# Substitutions in a minibinder against a Rhodococcus GIY-YIG protein

The target is a GIY-YIG domain-containing protein from Rhodococcus sp. MEB064.

Target sequence: MLEALETVSYRRFADWRNTPVPRITAGVYTIWDKQRFIYVGMSGRGMVTNDVVATDEPTKAKGLWTRLNSHASGRRSGDQFCVYVCDRFVVPALTSEQQTQIGEGVLSLDALTRKYIHNNLAYRYVTLDNGAAAFELERAVQRGALTVGKPLLNPL

Starting binder sequence: QPEVDFSEVYDDYFEHLDAAQAQHAAGDTAGILAQVAAVQELVDKVTNPKEKQEARDYKKVLENLARQ

Modelled complex:
Amino acid sequence: MLEALETVSYRRFADWRNTPVPRITAGVYTIWDKQRFIYVGMSGRGMVTNDVVATDEPTKAKGLWTRLNSHASGRRSGDQFCVYVCDRFVVPALTSEQQTQIGEGVLSLDALTRKYIHNNLAYRYVTLDNGAAAFELERAVQRGALTVGKPLLNPL
Amino acid sequence: QPEVDFSEVYDDYFEHLDAAQAQHAAGDTAGILAQVAAVQELVDKVTNPKEKQEARDYKKVLENLARQ
């Protein structure tokens, strides 16, 4: 599992439309700027092994796919990773003209955040059978279980 | 009707935004208004009321470009 989060070839967010990530699964993901480890997350809290067998409800994406899709969008509303990316990488690079355009409502910080993520960031992932396993693996990675150490943006 | 979250139309929205920005730089207001109309079709697909309002707010960026 740790090898899949650090060593295998990563996938660019620019290619998210063609992602092989399953629509319904618990899992852990890592986000990278080349070799720099930016962020770790998990999804599928509360999912158990049989969650994919619901028969009477329309099947929607759940877990890992939904979380990474939100990150790929650049939408800051409800997505703390997009907030971190905007605050730490997009805002410090704004020109005075861009700041004026944002204030006039003709330039979107979400659009700039999306462009940053697509142009610069990539992801790796593992699927897991349940949310409890995903939570434990994410915690270990946050504490420095990868060879590269701790992620840049996650708090301790 | 099928449930559509705003997140399902993000790629389409940002393609229209990029086109509208290029059209604004070229002075092509009619082109920007065509992008606004296309984005309105995306807004119409969103069924969740809170997300529909967010999609309308995203459309406002293109409307503001058309006025500049």

All structures and binding effects described here are computed predictions; none come from measurements.

## Candidate 1: Q21R

Problem: The starting design is the first template for comparison. Does Q21R confer improved recognition of the target?

Solution: Yes, predicted recognition improves. Gln21, in the binder's first helix, only grazes the target's Val106, Leu107 and Lys115. The longer arginine hydrogen-bonds to the Val106 backbone and rests against Leu107. This grip on the loop apparently outweighs a lost salt bridge between binder Asp18 and target Lys115. Q21R joins the template.

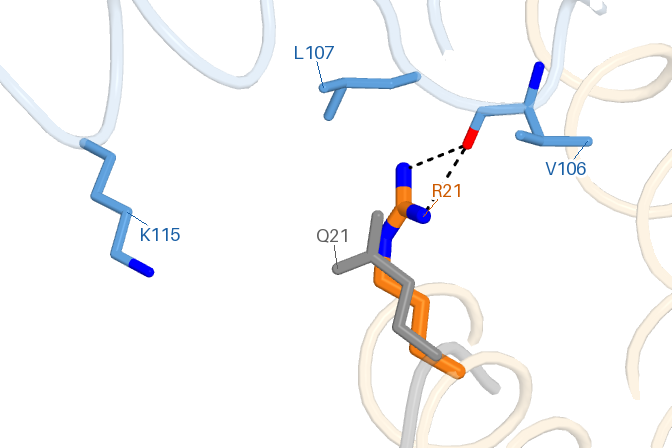
Q21R beside target Val106, Leu107 and Lys115, with the old side chain gray, the new one orange and target residues blue. Only one of the repeated predictions is pictured each time, with dashes for its possible hydrogen bonds; the description keeps to bonds found in a majority of the models.

## Candidate 2: D11N and F14K

Problem: I need a binder at least as good as the template. Does the D11N/F14K variant clear that bar?

Solution: No, it is predicted to fall far short, with no reliable binding pose. In the template's first helix, Asp11 forms salt bridges with target Arg17 and Arg114, while Phe14 lies against Ala111 and Arg114. Removing an acid and adding a lysine probably suits this positive patch poorly, though either substitution could be responsible. Neither is kept.

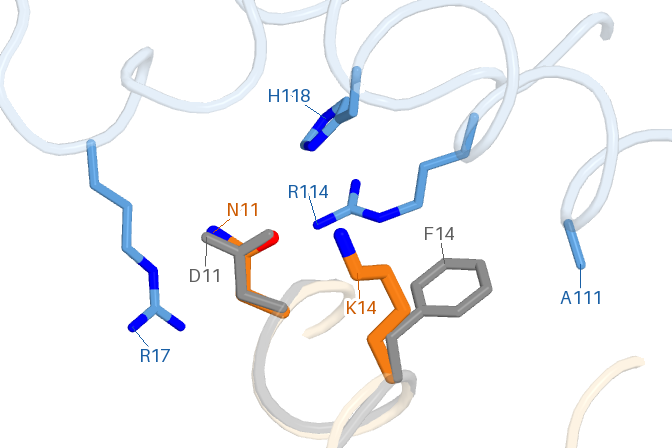
D11N and F14K overlaid on the earlier pose, near target Arg17, Ala111, Arg114 and His118.

## Candidate 3: E54S and N64Q

Problem: Do E54S and N64Q make this binder a better binder?

Solution: No, a much worse one in the prediction, and its placement is uncertain. Both positions lie in the binder's third helix, where Glu54 pairs with target Arg75 and Asn64 hydrogen-bonds to the Gly105 backbone. Serine cannot form the salt bridge, and glutamine may overshoot the backbone, but their effects cannot be separated. The template stands.

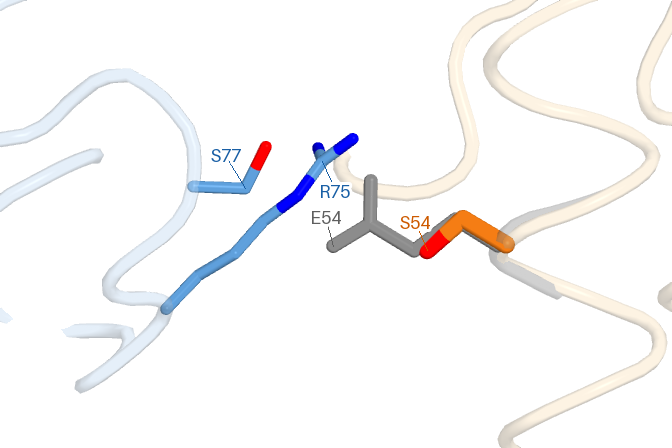
E54S superimposed on the earlier pose, with target Arg75 and Ser77.

## Candidate 4: E15D and K60E

Problem: What do E15D and K60E do to the strength of the complex?

Solution: They are predicted to weaken it. Binder Asp15 retains the salt bridge that Glu15 makes with target Arg17. In the third helix, binder Lys60 brushes target Gly105, whereas Glu60 has no lasting contact. These small differences do not clearly explain the loss, and both substitutions are dropped.

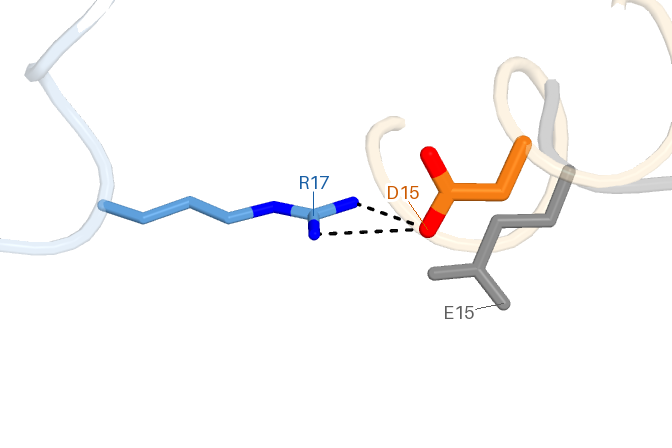
E15D next to target Arg17.

## Candidate 5: Y58R

Problem: Explain whether the Y58R variant gains or loses affinity for the target compared with the template.

Solution: It loses a great deal of predicted affinity, and no dependable pose emerges. Tyr58, in the binder's third helix, both presses against target Asp110 and hydrogen-bonds to it. Arginine might seem a natural partner for aspartate, but it gives up the ring and brings positive charge near target Arg75, which may explain the result. Tyr58 stays.

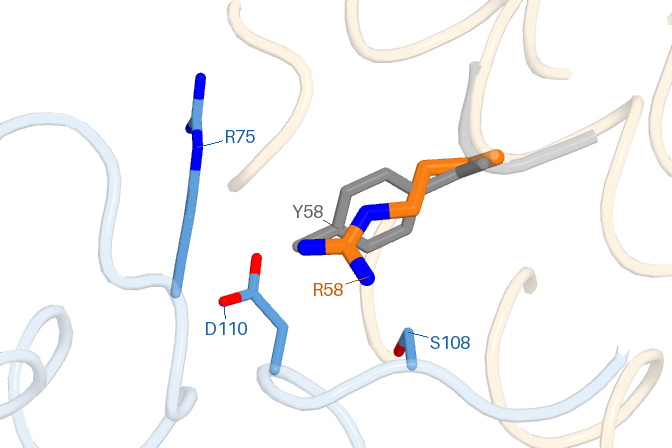
Y58R placed on the earlier pose, among target Arg75, Ser108 and Asp110.

## Candidate 6: S7A

Problem: What verdict would you give S7A for binding the target?

Solution: Unfavourable; predicted binding goes down. Ser7, early in the binder's first helix, makes only glancing contact with target Arg75, and alanine is similarly marginal against Asn69. The hydroxyl may help locally, but the contacts offer no clear explanation. Ser7 is retained.

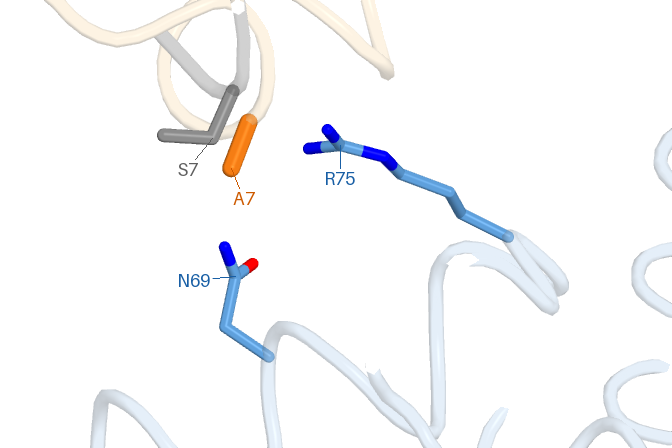
S7A near target Asn69 and Arg75.

## Candidate 7: E54T and Q68F

Problem: Do E54T and Q68F confer improved recognition of the target?

Solution: No, predicted recognition worsens sharply, leaving the pose unresolved. Threonine removes the charge that binder Glu54 offers target Arg75. At the binder's tail, phenylalanine cannot reproduce the hydrogen bond from Gln68 to target Glu104. Either loss could matter, and the template is unchanged.

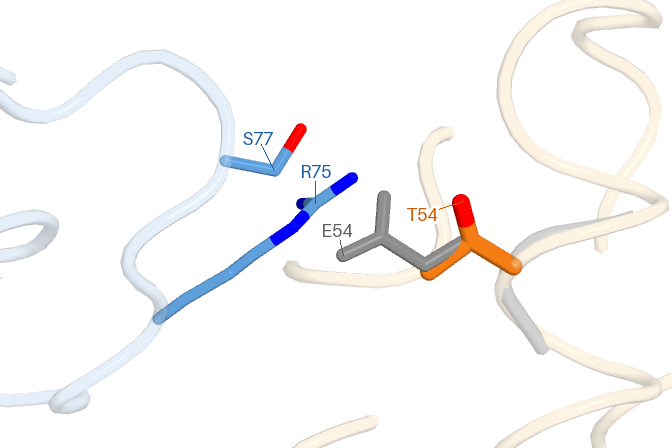
E54T overlaid on the earlier pose, beside target Arg75 and Ser77.

## Candidate 8: D5Y

Problem: I need to match or beat the template. Does the D5Y variant clear that bar?

Solution: No, the prediction puts it far below, without a trustworthy pose. Asp5 sits in the loop before the binder's first helix and has no persistent target contact, so the interface does not account for this drop. Asp5 remains.

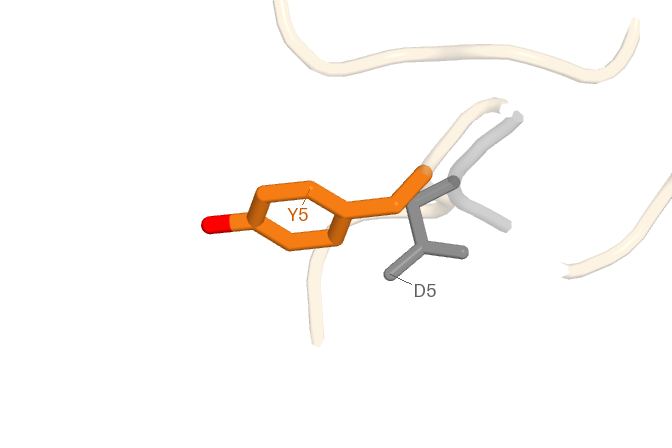
D5Y superimposed on the earlier pose, with no target residue close enough to draw.

## Candidate 9: Y58H

Problem: Does Y58H make this binder a better binder?

Solution: No, it is predicted to be far worse, and it cannot be placed with confidence. Histidine is aromatic and can hydrogen-bond, but it is shorter than binder Tyr58 and may not reach target Asp110. Taken with Y58R, this suggests that the site needs tyrosine's particular shape and hydroxyl position. The template keeps it.

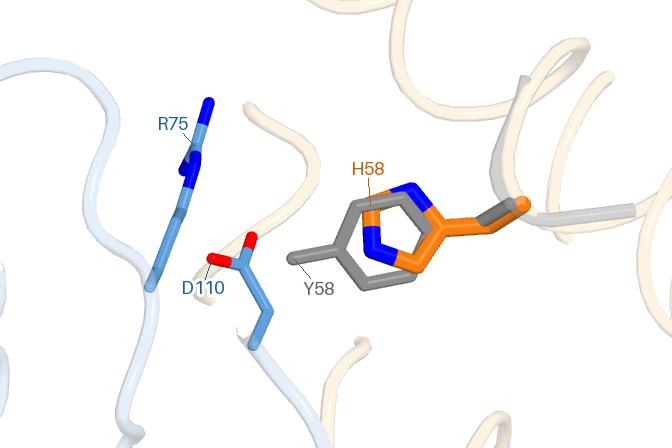
Y58H placed on the earlier pose, near target Arg75 and Asp110.

## Candidate 10: N64Y

Problem: What does N64Y do to the strength of the complex?

Solution: It greatly weakens the modelled complex, whose arrangement becomes uncertain. Binder Asn64 nestles against target Gly105 and hydrogen-bonds to its backbone. A compact amide suits such a close approach to a loop, whereas a bulky ring probably cannot adopt the same geometry. Asn64 stays.

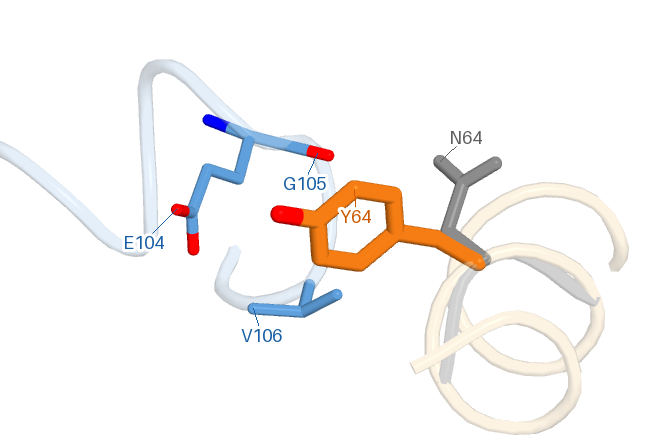
N64Y overlaid on the earlier pose, beside target Glu104, Gly105 and Val106.

## Candidate 11: Y10F and E54R

Problem: Explain whether the Y10F/E54R variant gains or loses affinity compared with the template.

Solution: It loses heavily in predicted affinity, with no convincing pose. Tyr10, in the binder's first helix, leans on target Ser73 and Arg75 and hydrogen-bonds to the Ser73 backbone. Phenylalanine lacks the hydroxyl for that bond, while Arg54 replaces an attraction to Arg75 with a likely repulsion. The charge reversal is a plausible cause, but it is not tested alone. Both are discarded.

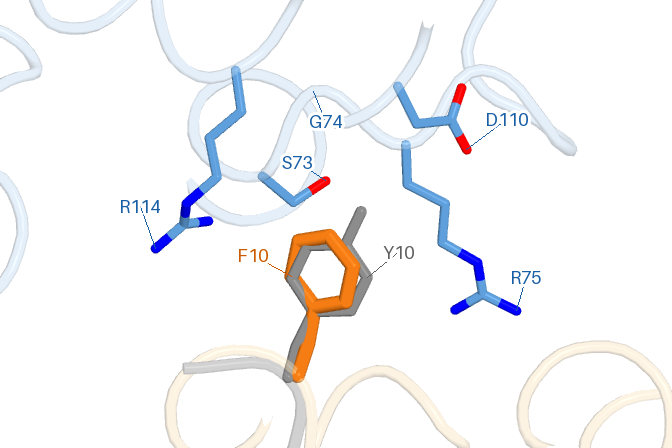
Y10F superimposed on the earlier pose, with target Ser73, Arg75, Asp110 and Arg114.

## Candidate 12: Y10I and R21W

Problem: What verdict would you give Y10I and R21W for binding the target?

Solution: Favourable; predicted binding goes up. Binder Ile10 still fits against target Ser73 and Arg75, without tyrosine's hydrogen bond. Binder Trp21 exchanges arginine's bond to the Val106 backbone for nonpolar contact with Leu107 and Ala111. Elsewhere, binder Glu8 gains a salt bridge to target Lys60, and binder Asp11 loses its bridge to Arg17. Better packing may compensate for the lost polar bonds, though this candidate cannot divide the credit. Both substitutions enter the template.

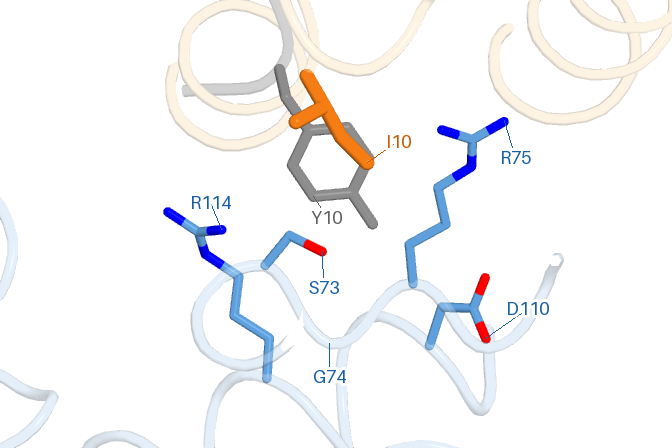
Y10I among target Ser73, Gly74, Arg75, Asp110 and Arg114.

## Candidate 13: S7T and F14A

Problem: Do S7T and F14A confer improved recognition of the target?

Solution: No, predicted recognition is much poorer, and no reliable pose is found. Threonine adds a methyl group at binder position 7, on the interface's fringe. Alanine removes the Phe14 ring that covers target Ala111 and Arg114. The missing ring seems the likelier cause, although it is not isolated. The template stands.

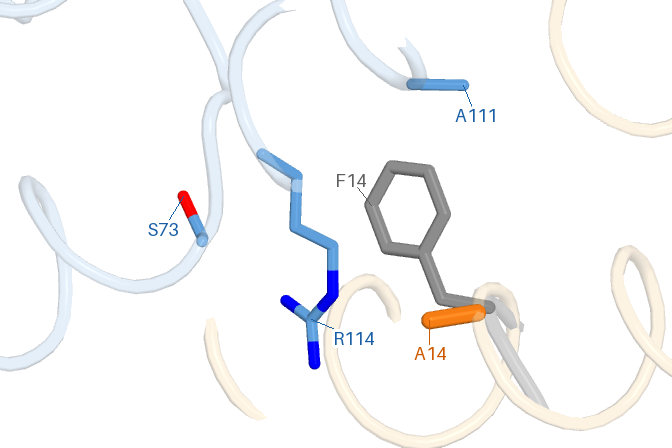
F14A placed on the earlier pose, near target Ser73, Ala111 and Arg114.

## Candidate 14: D5Y

Problem: I need a binder at least as good as the template, now carrying Ile10 and Trp21. Does D5Y clear that bar?

Solution: Yes, it roughly matches it in predicted binding. Neither aspartate nor tyrosine at binder position 5 holds a target contact, and the bridge from binder Glu8 to target Lys60 disappears at no evident cost. The contrast with candidate 8 suggests that a substitution's effect can depend on the surrounding sequence. With no gain, Asp5 is kept.

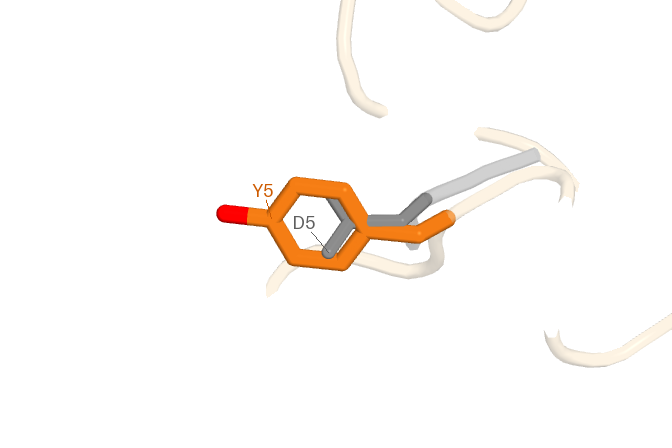
D5Y, with no target residue near enough to be shown.

## Candidate 15: I10Y

Problem: Does I10Y make this binder a better binder?

Solution: No, a far worse one by prediction. The restored binder Tyr10 touches target Ser73 but recovers no hydrogen bond and loses isoleucine's packing on Arg75. Binder Glu8 also parts from target Lys60. This reversal isolates position 10: with Trp21 present, the smaller, branched side chain appears to fit much better. Ile10 stays.

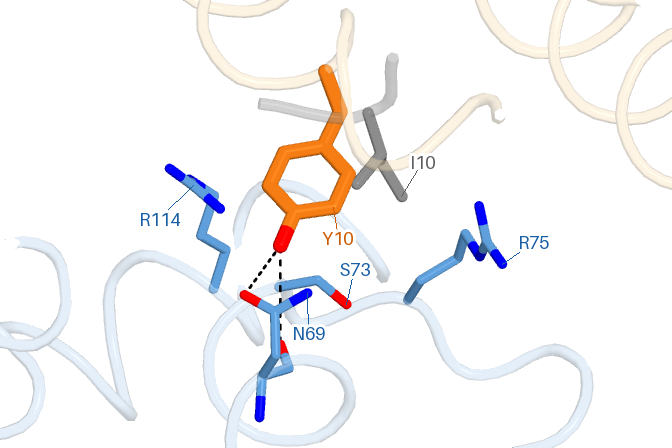
I10Y beside target Asn69, Ser73, Arg75 and Arg114.

## Candidate 16: E8S and E51K

Problem: What do E8S and E51K do to the strength of the complex?

Solution: They are predicted to weaken it severely, leaving the binder's position in doubt. Ser8 cannot make Glu8's salt bridge to target Lys60. In the binder's third helix, Lys51 puts a positive charge where Glu51 pairs with target Arg75. Since candidate 14 tolerates losing the Lys60 bridge, E51K is the stronger suspect, though unconfirmed. Neither is adopted.

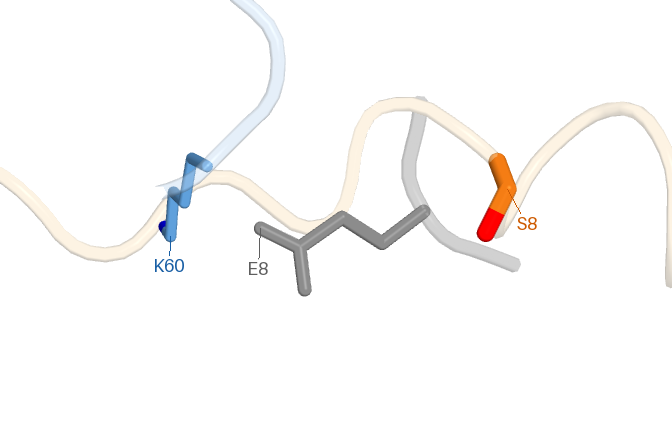
E8S overlaid on the earlier pose, next to target Lys60.

## Candidate 17: V61I

Problem: Explain whether the V61I variant gains or loses affinity compared with the template.

Solution: It loses predicted affinity. Val61, in the binder's third helix, sits against target Val106. Isoleucine keeps that contact and also reaches Ser108. More contact need not mean a better fit, and the added bulk may crowd the loop. Val61 remains.

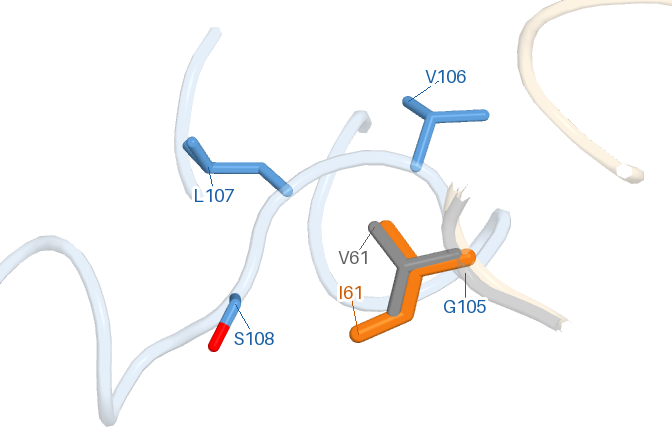
V61I against the target loop from Gly105 to Ser108.

## Candidate 18: N64S and Q68N

Problem: What verdict would you give N64S and Q68N for binding the target?

Solution: Unfavourable; predicted binding declines. Both shorter binder side chains touch target Val106, but the hydrogen bonds from position 64 to Gly105 and from position 68 to Glu104 vanish, probably for lack of reach. Binder Glu54 gains a hydrogen bond to target Ser77, while binder Glu8 loses its bridge to target Lys60. The pair is not kept.

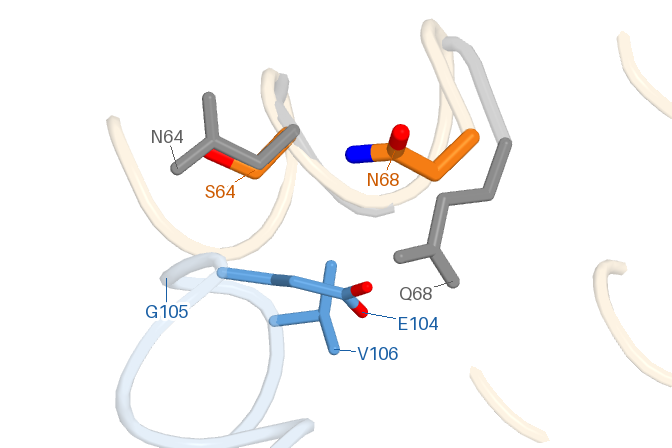
N64S and Q68N beside target Glu104, Gly105 and Val106.

## Candidate 19: D12E

Problem: Does D12E confer improved recognition of the target?

Solution: Yes, predicted recognition improves. Neither residue at this position in the binder's first helix contacts the target consistently, and binder Trp21 loses its packing on target Leu107, so the contacts do not explain the gain. Glutamate generally favours helices more than aspartate does, which may help. D12E is carried forward.

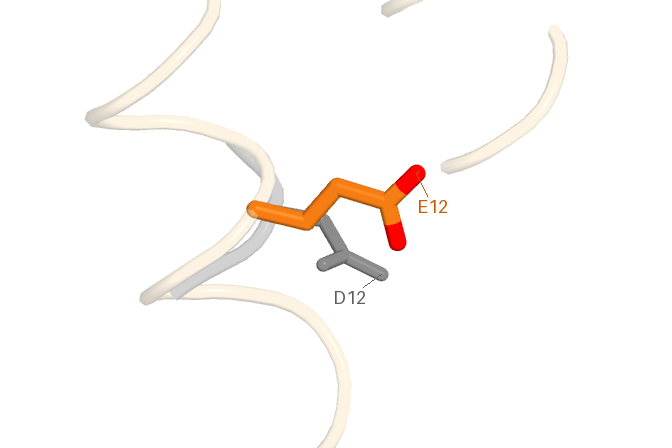
D12E, with no target residue close enough to draw.

## What the target wants from a binder

The best design is candidate 19, which differs from the start by Y10I, D12E and Q21W. It is predicted to bind far better than the starting design, with a confidently modelled interface.

Final binder sequence: QPEVDFSEVIDEYFEHLDAAWAQHAAGDTAGILAQVAAVQELVDKVTNPKEKQEARDYKKVLENLARQ

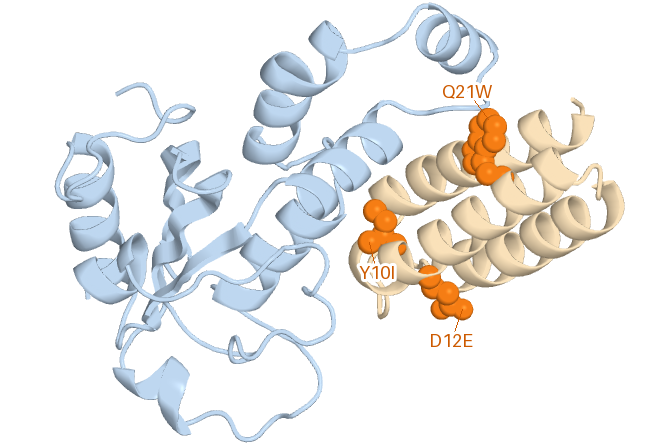
The final complex, with the target pale blue, the binder pale orange and side chains that differ from the start as orange spheres.

The predictions favour acids facing the target's arginines: binder Glu51 and Glu54 at Arg75, Asp11 at Arg114, and Glu15 at Arg17. Nonpolar packing accompanies them, with binder Phe6 on Arg75, Ile10 on Ser73 and Arg75, and Phe14 on Ala111 and Arg114. Tyrosine is preferred at binder position 58, facing target Asp110.

Along the target's Glu104 to Leu107 loop, the predictions favour binder Trp21, Val61 and Leu65 around Val106, with the amides of Asn64 and Gln68 bonding to Gly105 and Glu104. Away from the interface, they prefer glutamate at binder position 12.

They argue against replacing Tyr58 with arginine or histidine, enlarging Val61 or Asn64, removing Ser7's hydroxyl, or restoring Tyr10 alongside Trp21. Losing Phe14, or neutralizing or reversing the acids that face arginines, also looks costly, although that evidence comes only from paired substitutions.